The target is holo-[acyl-carrier-protein] synthase from a Clostridiales bacterium, an enzyme that attaches the phosphopantetheine arm to acyl carrier protein. The site is mostly loop, bordered by strand and helix, and mixes charged, polar and hydrophobic side chains.

Target sequence: MRVGIDAVEIERIEKLYKKEGHNFLNRVFTKKEKEILIELEKVNSKQLYSKIAGKYAVKEAVYKALGDGIPYNRIETLNYNDGKPYVKIYSNDNIEIDKYDINVSITHDKVSAIAIVIIEERG

Starting antibody Fv: VH: EVKLDETGGGLVQPGRPMKLSCVASGFTRPLRQVNWVRQSPEKGLEWVAQIWNKDYDYETYYSDSVKGRFTISRDDSKSSVYLQMNNLRAEDMGIYYCTSNYGGNNYWGQGTLVTVSA VL: DVVMTQTPLSLPVSLGDQASISCRSSQSLQYGNNKNALHWYLQKPGQSPKLLIYKASKRFSGVPDRFSGSGSGTDFTLKISRVEAEDLGVYFCSQTLGVEQTFGGGTKLEIK

All structures and binding outcomes here are computer predictions, not measurements. Numbering runs sequentially along each chain. Binder residues are marked VH or VL, and unmarked residues belong to the target. Each mutant is made from and compared with the template, the best design so far.

Problem: Do VH Arg29→Asp and VH Leu31→Glu hurt binding?

Solution: Yes, predicted binding falls sharply. VH Arg29 forms a salt bridge with Asp101, whereas neither new acid finds a steady partner. The pose shifts, and VH Pro30 and VH Arg32 lose hydrogen bonds. Extra negative charge probably suits this aspartate-bearing patch poorly, though the replacements are not tested separately.

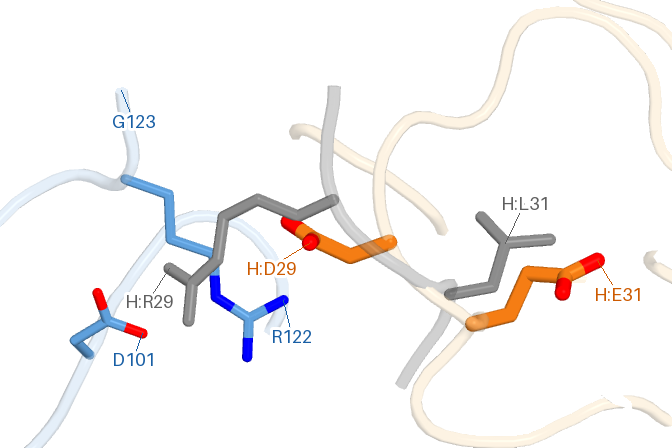
VH Arg29→Asp and VH Leu31→Glu near Asp101, Arg122 and Gly123, with old side chains gray, new ones orange and target residues blue. The close-ups each come from a single predicted structure, whose polar contacts are dashed; only those that persist from model to model count as bonds in the text.

Problem: Does VH Asn106→Gln compromise binding relative to the template?

Solution: No, it is predicted to match the template, which stays. Both amides only graze Ile95, and contacts around Asn92 and Asp93 are traded without apparent benefit.

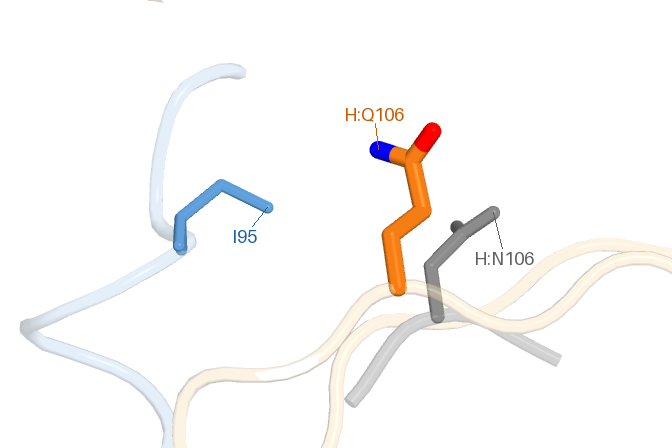
VH Asn106→Gln beside Ile95.

Problem: In deciding what to keep, should we expect VH Asp57→Met with VH Gly104→Phe to bind worse?

Solution: Yes, far worse, and no reliable pose emerges. Methionine cannot reproduce the salt bridge from VH Asp57 to Lys88. Phenylalanine adds bulk where glycine skims Ile95 and Lys99. Either could be responsible.

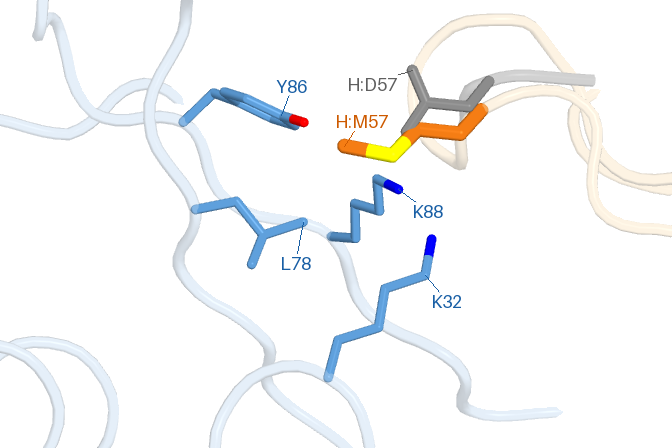
VH Asp57→Met overlaid on the template's pose, near Lys32, Leu78, Tyr86 and Lys88.

Problem: Do VH Asn53→Lys and VH Asp55→Tyr weaken binding?

Solution: Yes, the predicted loss is large, and the docking becomes uncertain. VH Asn53 has no steady contact and VH Asp55 only brushes Tyr86 and Lys88, so lost contacts explain little. A more positive loop may be unwelcome near Lys88.

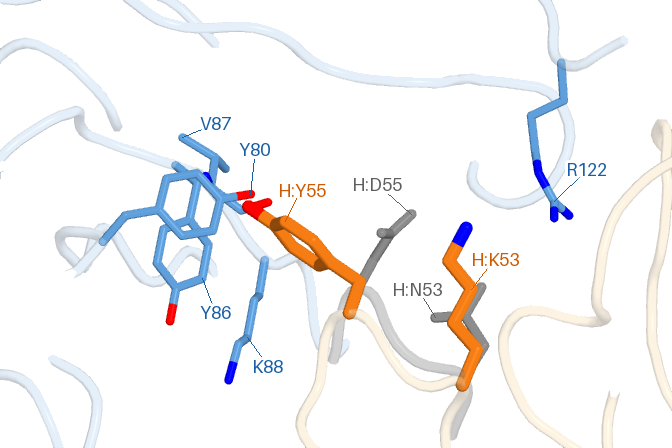
VH Asn53→Lys and VH Asp55→Tyr overlaid on the template's pose, near Tyr80, Tyr86, Val87, Lys88 and Arg122.

Problem: Do VH Gly103→Asn, VL Ala37→Ser and VL Thr96→Ile compromise binding?

Solution: No, they are a predicted improvement, and this mutant becomes the template. VH Asn103 packs against Lys99 and hydrogen-bonds through its backbone to Asp98, both of which glycine scarcely reaches. VL Ser37 adds a hydrogen bond to Asp93, where alanine has no steady contact. VL Ile96 swaps threonine's hydrogen bond to the Asn92 backbone for packing on that residue. The credit belongs to the trio.

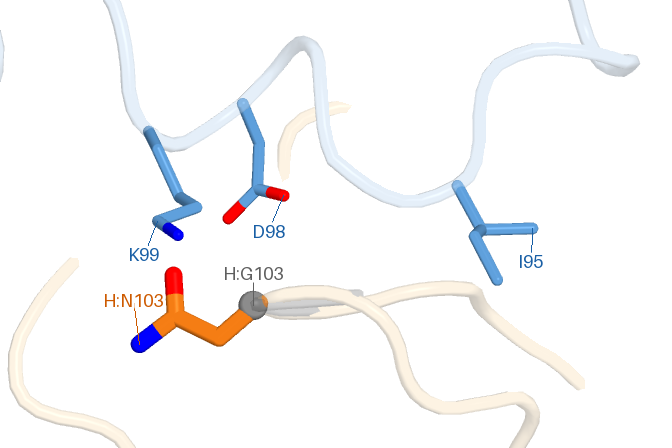
VH Gly103→Asn near Ile95, Asp98 and Lys99, with the old binder overlaid on the new pose.

Problem: Should a mutant with VH Tyr56→Val, VL Ser37→Met and VL His39→Trp bind worse than the template?

Solution: Yes, it is expected to bind far worse, with no dependable pose. VH Tyr56 lies across Lys88, Ile89 and Tyr90 and hydrogen-bonds to the Ile89 backbone, which valine's side chain cannot do. Both VL replacements put bulk in place of hydrogen-bond partners of Asp93.

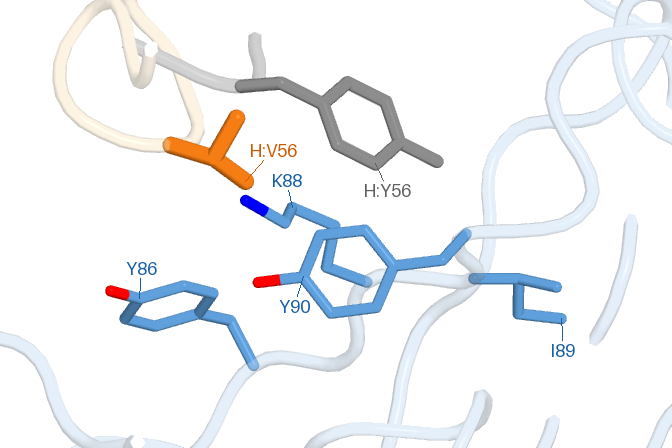
VH Tyr56→Val beside Tyr86, Lys88, Ile89 and Tyr90.

Problem: Does VL Ser37→Leu alone hurt binding?

Solution: Yes, predicted binding drops. Leucine packs against Gly69 but gives up the hydrogen bond to Asp93, and VH Arg32 loses contacts too. This suggests that a small hydroxyl serves the carboxylate better than hydrophobic bulk does.

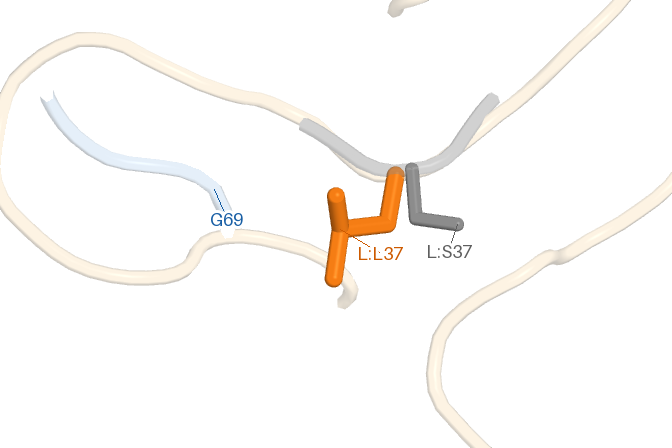
VL Ser37→Leu beside Gly69, with the old binder overlaid on the new pose.

Problem: Do VH Trp52→Gln and VL Leu97→Ile compromise binding relative to the template?

Solution: Yes, severely, in the prediction. The VH Trp52 ring rests against Tyr90, while glutamine makes no steady contact. VL position 97 stays at the fringe near Arg74 either way, so lost aromatic packing is the likelier cause.

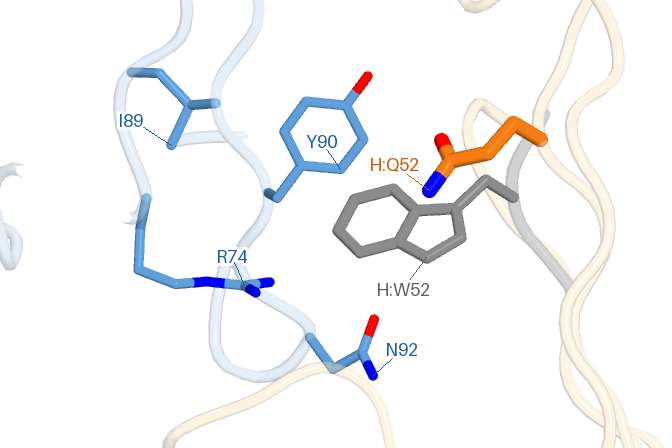
VH Trp52→Gln near Arg74, Ile89, Tyr90 and Asn92.

Problem: Should we expect the VH Tyr102→Asn mutant to bind worse?

Solution: Yes, far worse. Both residues merely graze Asp98, so direct contacts do not explain it. VH Arg29 loses its salt bridge to Asp98 and VH Arg32 its packing on Ile97, hinting that the ring supports neighbouring loops.

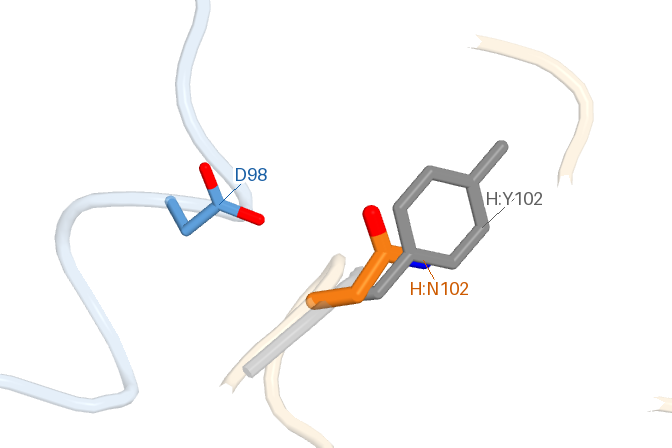
VH Tyr102→Asn beside Asp98, with the old binder overlaid on the new pose.

Problem: Does VH Gln33→Asn hurt binding?

Solution: No, it is predicted to help, and it joins the template. Both amides hydrogen-bond to Asn92, and VL Lys55 gains a bond to the Gly69 backbone. The shorter side chain may hold the same partner with less strain.

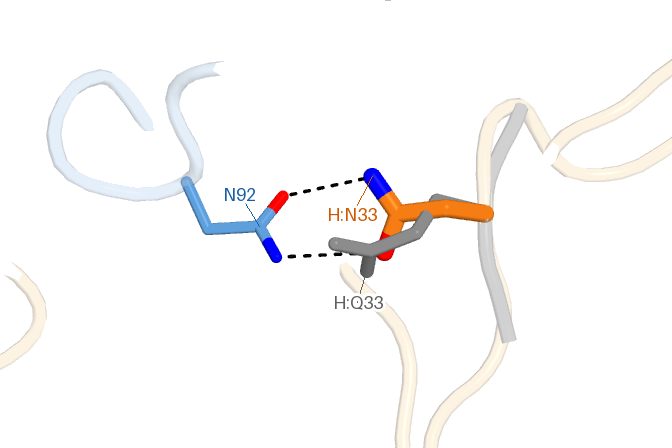
VH Gln33→Asn beside Asn92.

Problem: Does VL Tyr31→Trp compromise binding?

Solution: No, predicted binding is about level, so tyrosine stays. Tryptophan still covers Ile70 and Pro71 but loses packing on Gly69 and Asp93 and the hydrogen bond to Asp93. New salt bridges, including VL Lys55 to Asp93, may compensate.

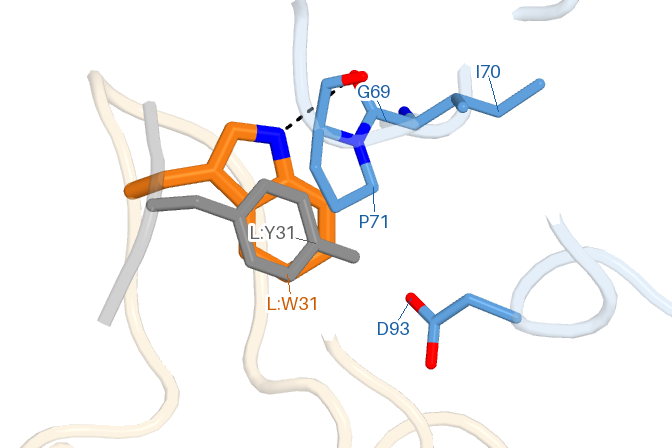
VL Tyr31→Trp near Gly69, Ile70, Pro71 and Asp93.

Problem: Should the VL Gly98→Val mutant bind worse than the template?

Solution: Yes, it is expected to be weaker. Neither residue does more than brush Arg74, but hydrogen bonds from VL Tyr31 to Asp93 and VL Lys55 to Gly69 disappear. Branched valine may disturb a loop shape that glycine allows.

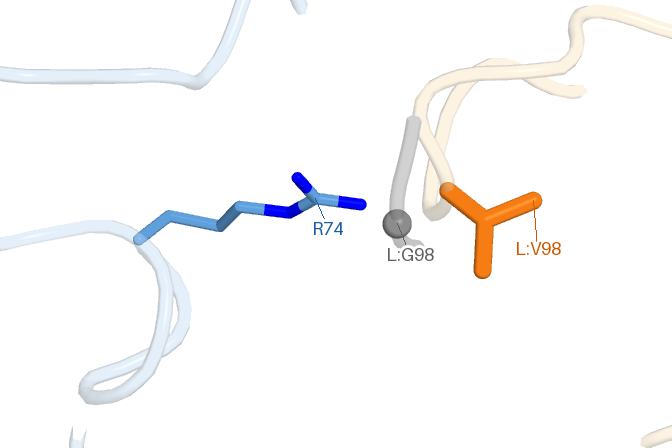
VL Gly98→Val beside Arg74.

Problem: Do VH Arg32→Glu, VH Asn35→Ser and VH Tyr56→Asp hurt binding?

Solution: Yes, predicted binding falls steeply, and no convincing pose remains. VH Arg32 hydrogen-bonds to Asn92 and the backbones of Ile89 and Ser91, and packs against Ile97 and Asp98. Glutamate cannot donate those bonds and would probably repel Asp98. The VH Tyr56 ring goes too, while VH Asn35 is only marginally in contact with Asn92. Their separate costs are unknown.

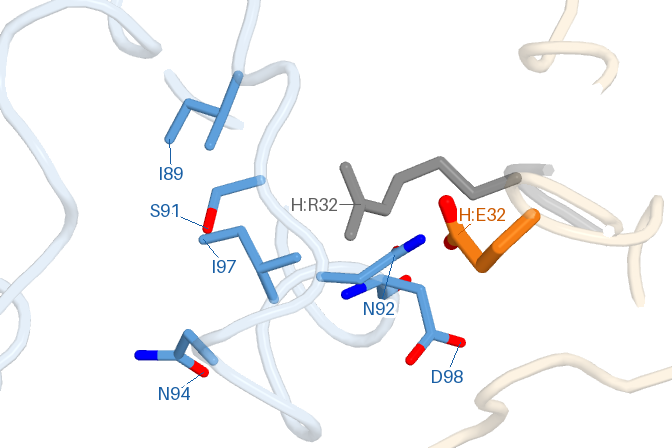
VH Arg32→Glu overlaid on the template's pose, near Ile89, Ser91, Asn92, Asn94, Ile97 and Asp98.

Problem: Do VL Lys35→Asn and VL Phe60→Val compromise binding?

Solution: No, predicted binding improves, and both enter the template. VL position 35 stays peripheral to Asp68 and Gly69, and valine loses most of phenylalanine's packing on Ile95, so local contacts do not explain the gain. Elsewhere, VH Arg32 takes over the Asp98 salt bridge from VH Arg29 and VH Trp52 reaches Ile89, suggesting a better overall seating.

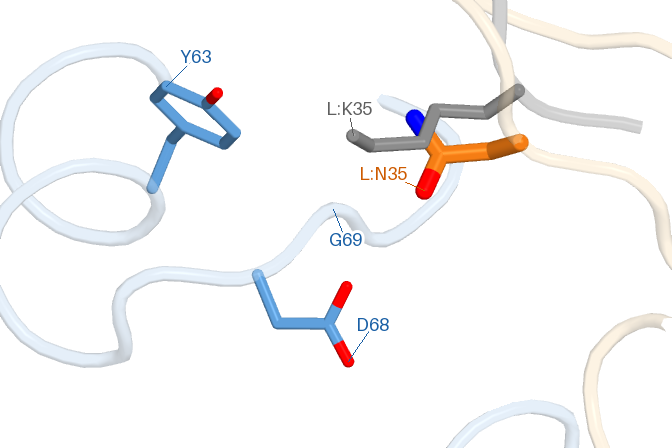
VL Lys35→Asn near Tyr63, Asp68 and Gly69.

Problem: Should we expect VH Asn33→Gln, VH Asp55→Gln and VL Ser37→Ala to bind worse together?

Solution: Yes, worse than the template. VH Gln33 keeps the bond to Asn92, and VH Gln55 gains one to Arg122 where aspartate only skims Lys88. However, VL Ala37 can only pack against Asp93, and VH Arg32 loses its Asn92 bond and Asp98 salt bridge. The two reversions plausibly contribute.

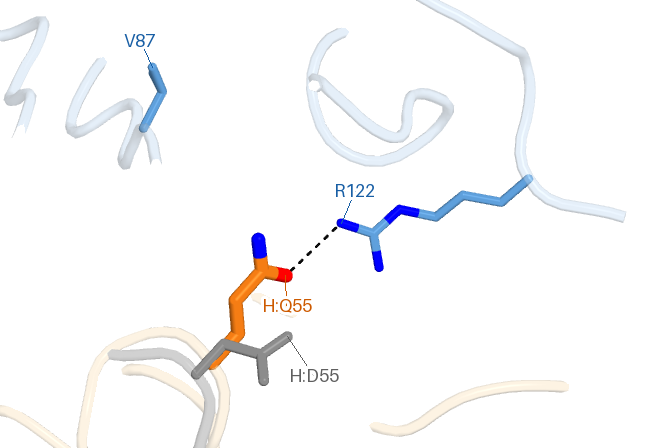
VH Asp55→Gln near Val87 and Arg122.

Problem: Do VH Arg29→Ala and VL Lys55→Gln hurt binding?

Solution: Yes, the predicted loss is large. Alanine gives up arginine's hydrogen bond to the Asp98 backbone and most of its packing on Arg122. Glutamine keeps lysine's contacts with Gly69, Asp93 and Asn94 but loses the salt bridge to Asp68, as does VL Lys58. Removing these positive charges probably matters on such an acidic surface.

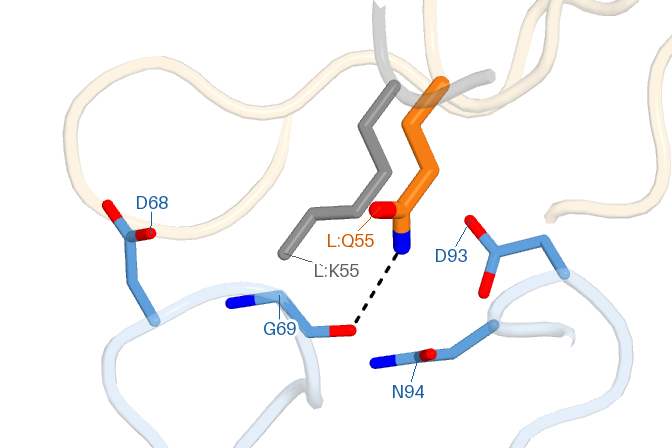
VL Lys55→Gln near Asp68, Gly69, Asp93 and Asn94.

The best design carries VH Gln33→Asn, VH Gly103→Asn, VL Lys35→Asn, VL Ala37→Ser, VL Phe60→Val and VL Thr96→Ile. It has a confidently modelled interface and is predicted to bind far better than the starting design.

Final sequence: VH: EVKLDETGGGLVQPGRPMKLSCVASGFTRPLRNVNWVRQSPEKGLEWVAQIWNKDYDYETYYSDSVKGRFTISRDDSKSSVYLQMNNLRAEDMGIYYCTSNYNGNNYWGQGTLVTVSA VL: DVVMTQTPLSLPVSLGDQASISCRSSQSLQYGNNNNSLHWYLQKPGQSPKLLIYKASKRVSGVPDRFSGSGSGTDFTLKISRVEAEDLGVYFCSQILGVEQTFGGGTKLEIK

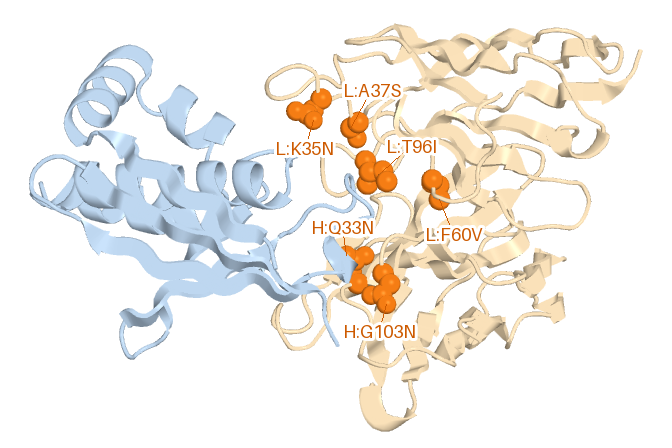
The final complex, with the target pale blue, the binder pale orange and side chains that differ from the start as orange spheres.

The predictions favor a binder that surrounds the stretch from Lys88 to Asp98. Its strand end suits aromatic rings, VH Trp52 and VH Tyr56, with acids at VH Asp57 and VH Glu59 facing Lys88 and Lys32. Asn92 and Asp93 suit compact hydrogen-bonding groups: VH Asn33, VL Ser37 and VL His39. Asp98 and Asp68 suit long, basic side chains: VH Arg29, VH Arg32 and VL Lys55. VL Leu51 and VL Tyr54 cover Ile95, and either aromatic tested at VL position 31 covers Ile70 and Pro71.

They disfavor removing or reversing those charges, shrinking the VH rings, and putting hydrophobic bulk at VL position 37, although much of this evidence comes from combined replacements. They also favor keeping VH Tyr102 and VL Gly98, which make little direct contact but may hold their loops in shape.